Client: The target is a CENP-V/GFA domain-containing protein from Alphaproteobacteria: MSDSTIHSGGCNCGALRLEARGAPKRVGLCHCQTCRRQSGSAYSAFVVWDRDRVTISGPAHMWRAATEQRHFCPNCGAPVFALDGGPEIEVRLGCLDAAPSGLVPGYELWVGRREHWAVPVEHAAQYPRNRDDGGSPPLSDPVQ

The starting nanobody is: EVQLVESGGGLVQAGGSLRLSCVASGITIGDGFYAWYRQPPGNERDWVATIFDGGTKYADSVKGRFTVSRDNAKNTLYLQMNSLEPEDTATYYCWDIIRNIWGQGTLVTVSS

The predicted pose of the binder on its target:
Amino acid sequence: MSDSTIHSGGCNCGALRLEARGAPKRVGLCHCQTCRRQSGSAYSAFVVWDRDRVTISGPAHMWRAATEQRHFCPNCGAPVFALDGGPEIEVRLGCLDAAPSGLVPGYELWVGRREHWAVPVEHAAQYPRNRDDGGSPPLSDPVQ
Amino acid sequence: EVQLVESGGGLVQAGGSLRLSCVASGITIGDGFYAWYRQPPGNERDWVATIFDGGTKYADSVKGRFTVSRDNAKNTLYLQMNSLEPEDTATYYCWDIIRNIWGQGTLVTVSS
Repeated sequence: MSDSTIHSGGCNCGALRLEARGAPKRVGLCHCQTCRRQSGSAYSAFVVWDRDRVTISGPAHMWRAATEQRHFCPNCGAPVFALDGGPEIEVRLGCLDAAPSGLVPGYELWVGRREHWAVPVEHAAQYPRNRDDGGSPPLSDPVQ
Repeated sequence: EVQLVESGGGLVQAGGSLRLSCVASGITIGDGFYAWYRQPPGNERDWVATIFDGGTKYADSVKGRFTVSRDNAKNTLYLQMNSLEPEDTATYYCWDIIRNIWGQGTLVTVSS
């Protein structure tokens, strides 16, 4: 049975848009320095879909980071999605039109950089680095 | 009109090689994101390989046997397929990931 749900989103000015079909593969938070600086926030919330489930329209410029290319609207500057050359796409959760989205992070990355005032997401796996970095299991308890 | 047109498919014996081409018109390939996907008979489309500004990536099932490349002067993407196996039989598509433009496909049949 295919999920026909449409998750629409885009940048601030409306020039860069996307639609994601069906349930995402996973939802996460990242506290790494690149995500903090790119978002201008204490962390970035993101949603992962298979790339062929997401339709993108409008202009996107990119900045090549160490592990992925981060795409943003050239008119208003909003970061919208990232690609790493694999079959998946990371969409910035904050770009989804529905707020609240109803999407809940299942994991957090780079948790040693989490701001002390930020409460770990309940039941989310806590990773000291990326999910695939050395295969380390998630921490058993959130870091304050 | 923006188009991607694949060619170079055909019948090949197991262990053989083919090179697929994907010619773009109406756009310049440049350093954009382009992928090869394949659809085996009666099955869903599977990712094969991607070429982008940061390099290339391959599905595990083709790594070491397939090579994706591009020739910007000819505005063409290539998929070099070596050591072909019967399970590589599929219709192969090129895809402009960002613009969401698919080619029409080229059939590759690998006989045992």

How does it sit?

Consultant: All structures and binding effects here are inferred by computation, not observed. Numbering runs sequentially along each chain, without an antibody scheme.

The binder's CDR2 lies along a target loop, with T50, F52 and K57 against D84 and G85, while its D53 pairs with target R64. Framework W47 covers target G86 and P87, and F33 in CDR1 meets target Q69 and L83. In CDR3, W95 and I97 rest against target R51, and I98 reaches target F81.

Client: Does I to M at position 97, in CDR3, weaken or strengthen binding?

Consultant: It is predicted to strengthen it. M97 keeps both the backbone hydrogen bond and the packing with target R51, and binder F33 gains contact with target G85. Unbranched methionine may fit more easily along the arginine, though the contacts hardly explain the gain. This mutant becomes the parent, the design that further mutations build on.

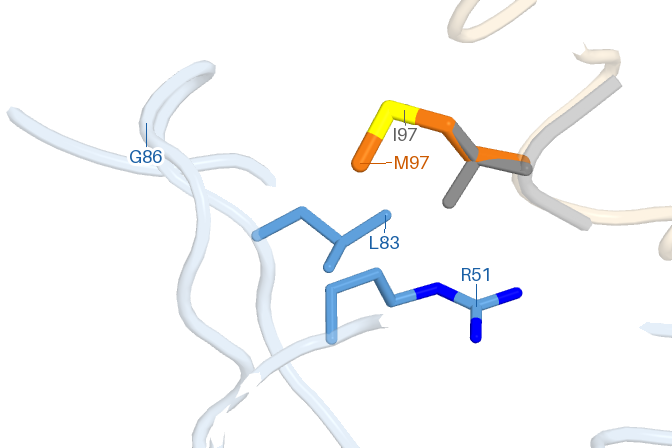
I to M at position 97 beside target R51, L83 and G86, with the old side chain gray, the new one orange and target residues blue. The close-ups each come from a single predicted structure, whose polar contacts are dashed; the text counts only contacts that most of the models share.

Client: How would you characterise the bound state with F to W at position 33, G to D at 54, M to F at 97 and I to L at 98?

Consultant: It is modelled as destabilised, so the parent stays. W33 keeps the same neighbours, D54 adds a salt bridge to target R64, and L98 remains marginal. F97 spreads onto target I56 and L83 but loses the backbone bond to R51, while binder K57 stops packing against target D84. Those losses may outweigh the gains, but no mutation is isolated.

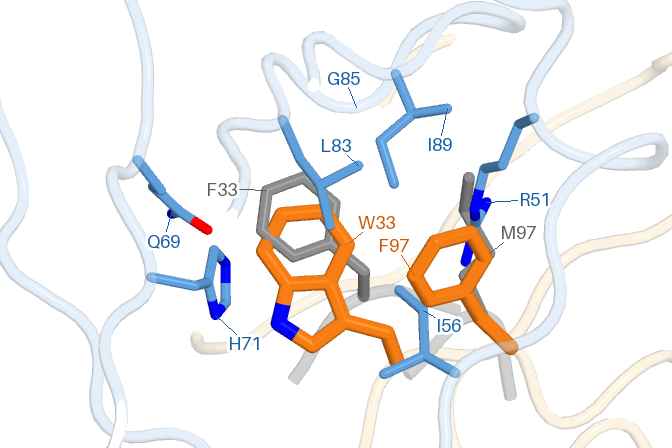
F to W at position 33 and M to F at 97, near target R51, I56, Q69 and L83.

Client: Is the binder improved by F to H at position 33, F to T at 52 and G to W at 54?

Consultant: It appears not; predicted binding worsens greatly, and we keep the parent. No reliable bound arrangement emerges, so the new contacts are unknown. Both phenylalanines lie against target G85 in the parent, and more polar replacements may cover it poorly. The added bulk at 54 could also matter.

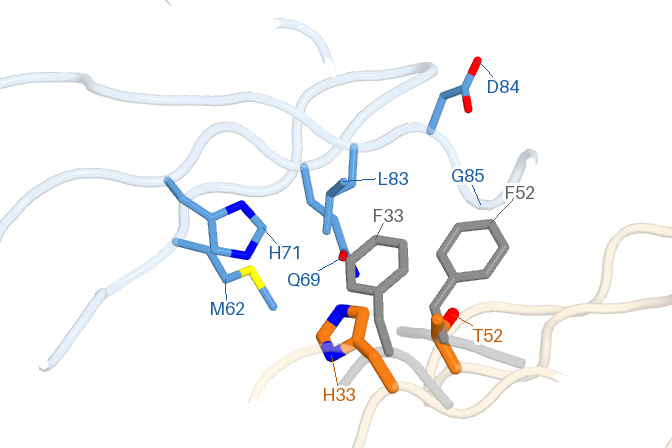
F to H at position 33 and F to T at 52, with target Q69, L83, D84 and G85.

Client: What about F to W at position 33, G to D at 54, M to L at 97 and N to I at 100: weaker or stronger?

Consultant: Much weaker, by prediction, so the parent stands. In the parent, binder F33 and M97 contact the target, while G54 and N100 only graze it. The mutant's placement is too uncertain to show what changes. It shares W33 and D54 with the earlier four-mutation design, which makes them suspects without establishing a cause.

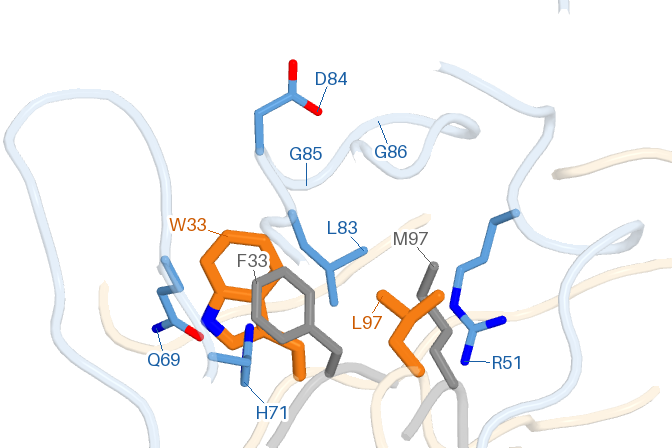
F to W at position 33 and M to L at 97, with target R51, Q69 and L83.

Client: How does the bound state respond to F to M at position 33, F to W at 52 and D to Y at 53?

Consultant: It is predicted to be stabilised. M33 keeps the contacts with target Q69, L83 and G85, and W52 extends from G85 to D84, which binder K57 no longer lies against. D53 has only faint contacts in the parent, whereas Y53 meets target R64, A65 and Q69 and hydrogen-bonds to the backbone of A65 and E68. Binder D31 also gains a salt bridge to R64. Broad rings plausibly suit these exposed loops, though the credit belongs to the set. All three carry forward.

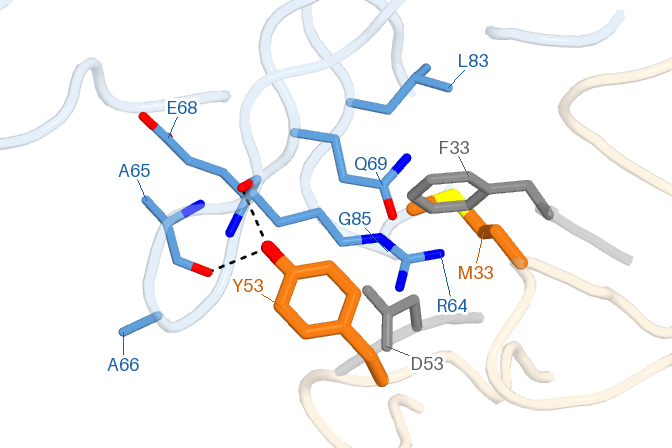
D to Y at position 53 and F to M at 33, among target R64, A65, E68, Q69 and L83.

Client: Do Y to L at position 53, W to D at 95 and M to Q at 97 improve it?

Consultant: Apparently not; modelled binding worsens, and none is kept. L53 still meets target R64 but has no hydroxyl, and the backbone bonds vanish, as does binder D31's salt bridge. D95 gives up the tryptophan's contacts with target R51 and D52, so an acid near an arginine is no guarantee of pairing. Q97 retains methionine's contacts, which points tentatively to the other two.

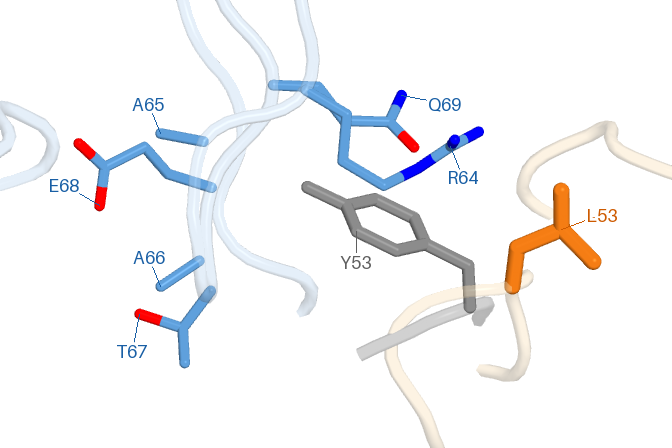
Y to L at position 53, beside target R64, A65, E68 and Q69.

Client: Does W to N at position 52 alone weaken or strengthen binding?

Consultant: It weakens it sharply in the prediction. Tryptophan covers target D84 and G85, while asparagine merely brushes Q69 and G85, and binder Y53 loses its packing against A65. Glycine leaves the target's backbone exposed, and a flat ring probably covers it as a small amide cannot. W52 stays.

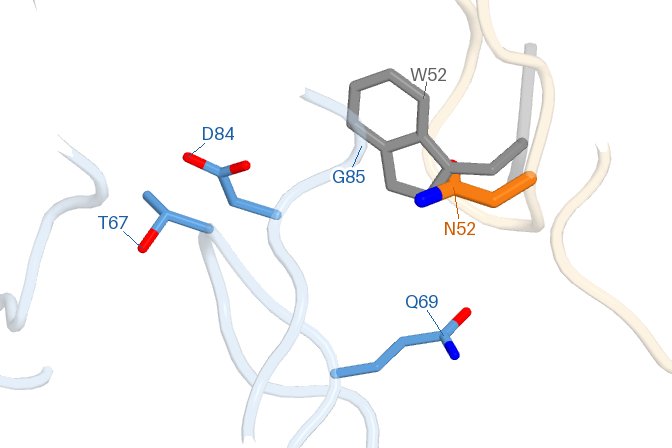
W to N at position 52, facing target Q69, D84 and G85.

Client: How would you describe the impact of G to L at position 54?

Consultant: The computed bound state is stabilised. Glycine scarcely reaches target A66, whereas leucine rests against T67. Binder W52 adds contacts with target E68 and Q69, and D31 adds a backbone bond to R64, although Y53 eases off A65. A nonpolar side chain here seems to help CDR2 settle against this loop. This is the new parent.

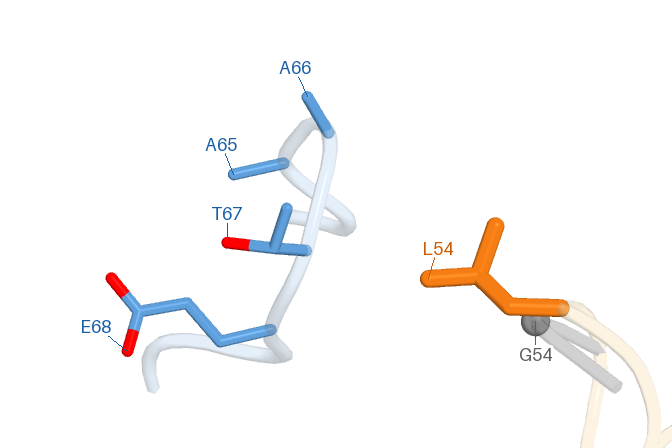
G to L at position 54, next to target A65, A66, T67 and E68.

Client: Is the binder improved by I to L at position 98?

Consultant: It appears not; predicted binding is essentially unchanged. Isoleucine skims target Q69, H71 and L83, and leucine sits more firmly against H71. That extra contact brings no clear benefit, so the parent keeps I98.

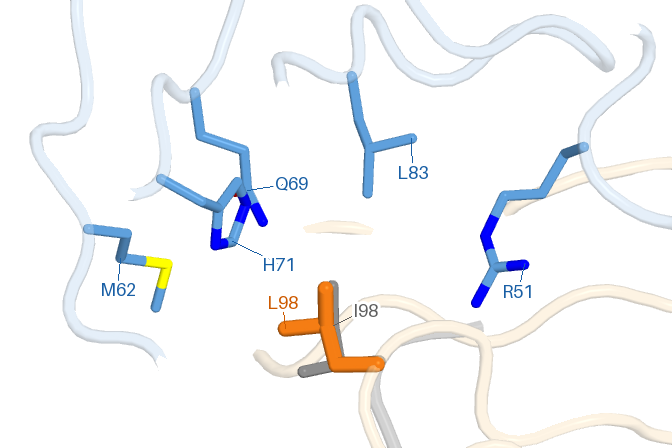
I to L at position 98, near target Q69, H71 and L83.

Client: Is binding weaker or stronger with T to R at position 50, Y to F at 53 and L to I at 54?

Consultant: It is expected to be far weaker, and the parent remains. The complex has no dependable geometry, so I can only reason from the parent. There, T50 hydrogen-bonds to target G85, where a long arginine may not fit. F53 lacks the hydroxyl that probably bonds to the target backbone, and I54 branches differently from the leucine touching T67. Any of these could contribute.

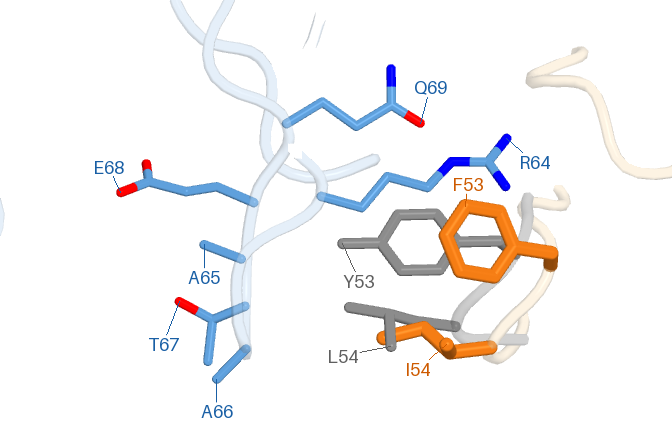
Y to F at position 53 and L to I at 54, laid onto the parent's pose beside target R64, A65, T67 and E68.

Client: What happens to the bound state with G to A at position 32, K to N at 57, W to F at 95 and I to L at 98?

Consultant: The model has it stabilised. A32, like the glycine, only grazes target R64. N57 hydrogen-bonds to the backbone of G85, where lysine bonds to that of D84. F95 keeps target R51 but releases D52, which binder W102 now meets. L98 contacts target H71 and F81, and binder N100 gains a hydrogen bond to R51 and contact with T55, while Y53 leaves Q69.

CDR3 seems to settle differently. L98 alone is neutral, so the gain probably needs at least one of the others. All four join the parent.

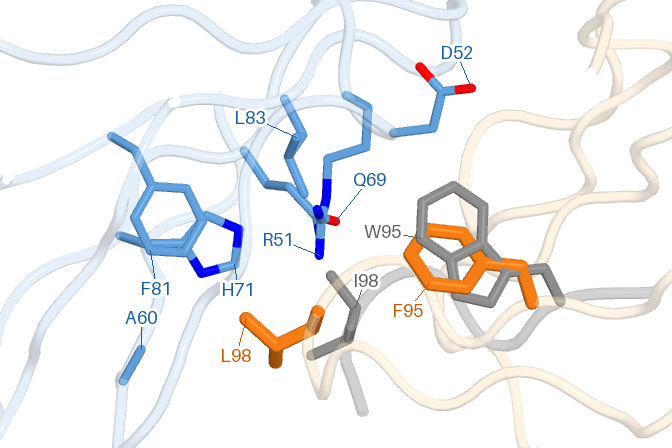
I to L at position 98 and W to F at 95, with target R51, D52, H71 and F81.

Client: Does W to V at position 52 improve it?

Consultant: Apparently not; predicted binding falls steeply. Tryptophan spans target E68, Q69, D84 and G85, but valine hardly reaches even G85, and binder L54 loses T67. Taken with the asparagine result, this suggests the site needs a broad ring, and nonpolar character alone is insufficient. We keep W52.

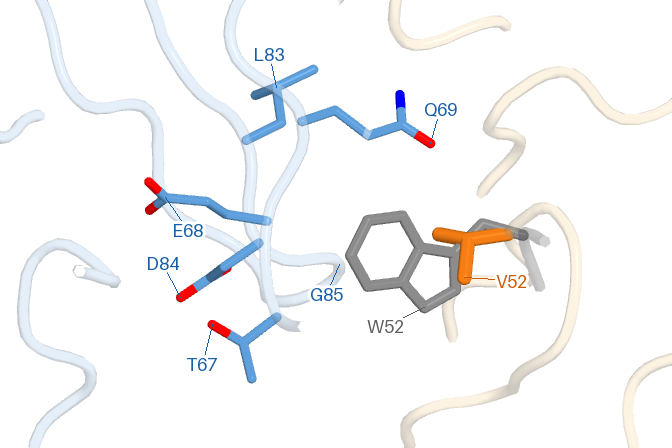
W to V at position 52, between target E68, Q69, D84 and G85.

Client: Do M to W at position 33, W to F at 52, Y to D at 53 and L to D at 54 weaken or strengthen binding?

Consultant: They are predicted to weaken it greatly, so the parent holds. W33 adds a hydrogen bond to target Q69 and contact with D84. However, F52 retains only G85, and D53 loses the backbone bond to A65. D54 gives up T67 for a salt bridge to R64, while binder D31 loses its own. The acids may compete for that arginine, at the cost of covering the loop.

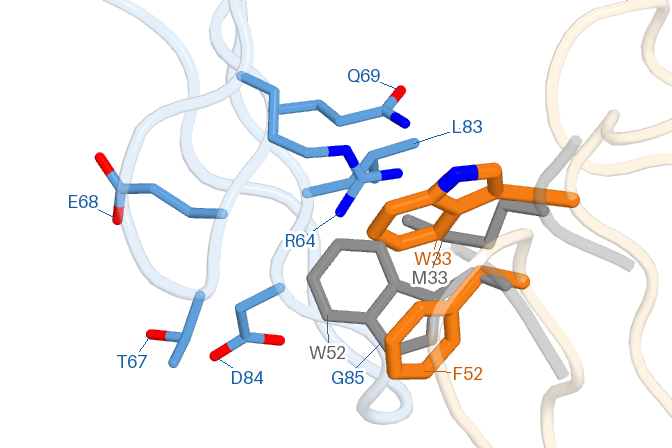
M to W at position 33 and W to F at 52, with target E68, Q69, L83, D84 and G85.

Client: How would you characterise the impact of T to H at position 50?

Consultant: The modelled bound state is strongly destabilised. Histidine still touches target G85, but the hydrogen bond moves from the backbone of G85 to that of G86, and binder W47 loses its contact with G86. Binder Y53 regains Q69, evidently without compensating. The larger side chain probably crowds a spot that threonine fits, so T50 stays.

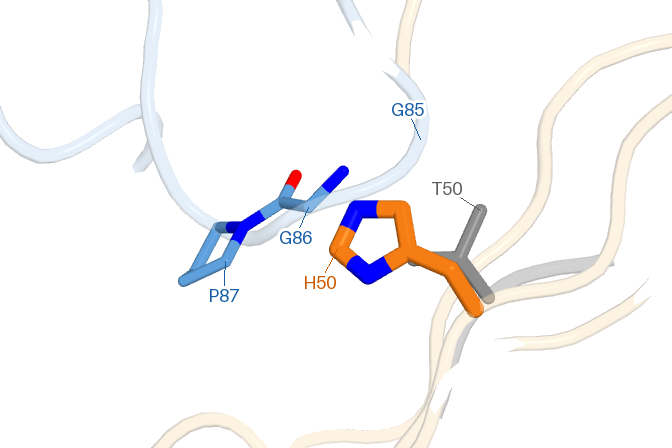
T to H at position 50, against target G85, G86 and P87.

Client: Is the binder improved by L to E at position 54, L to I at 98 and N to Q at 100?

Consultant: It appears not; computed binding worsens. E54 loses target T67, and I98 loses the close contacts with H71 and F81. Q100 reaches target I56 and bonds to its backbone, but gives up the hydrogen bond to R51. Binder Y37 also leaves target D52, while Y53 touches Q69. The lost packing may outweigh the additions, though the mutations aren't separated. The parent is retained.

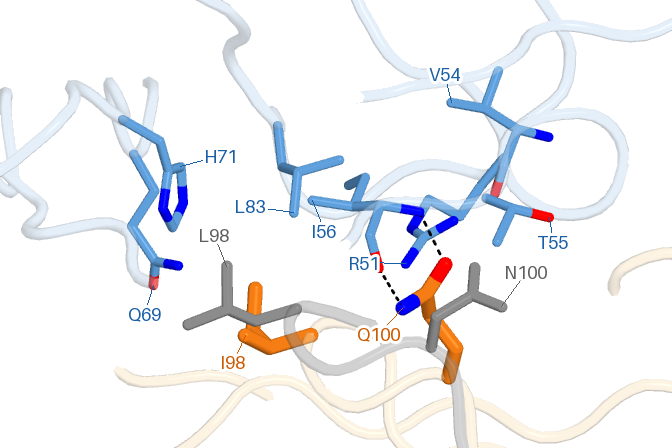
N to Q at position 100 and L to I at 98, near target R51, T55, I56 and H71.

Client: Which design is best overall?

Consultant: The current parent, predicted to bind far better than the start, with a confidently modelled interface: EVQLVESGGGLVQAGGSLRLSCVASGITIGDAMYAWYRQPPGNERDWVATIWYLGTNYADSVKGRFTVSRDNAKNTLYLQMNSLEPEDTATYYCFDMLRNIWGQGTLVTVSS

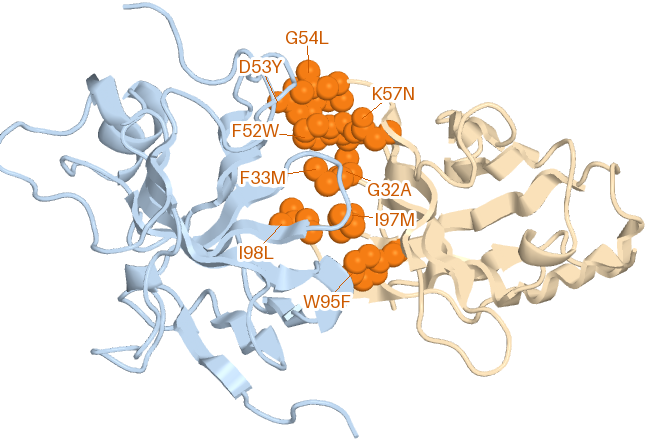
The whole final complex, with the target pale blue, the binder pale orange and side chains that differ from the start as orange spheres.

Client: What does this target want from a binder?

Consultant: The predictions favor close coverage of its loops, chiefly by CDR2. The clearest preferences, from single mutations, are a large aromatic W52 spanning target E68, Q69, D84 and G85, a small hydrogen-bonding T50 at G85, and a nonpolar L54 against T67. In CDR3, flexible M97 is favored beside target R51.

With less separate support, they favor binder Y53 and D31 around target R64, M33 against Q69 and L83, N57 bonding to G85, F95 and N100 at R51, and L98 against H71 and F81.

They argue against small side chains at binder position 52 and bulk at 50. Every mutant with tryptophan at 33 or an acid at 54 also fares worse, though always alongside other mutations. A new salt bridge or hydrogen bond is not predicted to be enough when existing contacts are lost with it.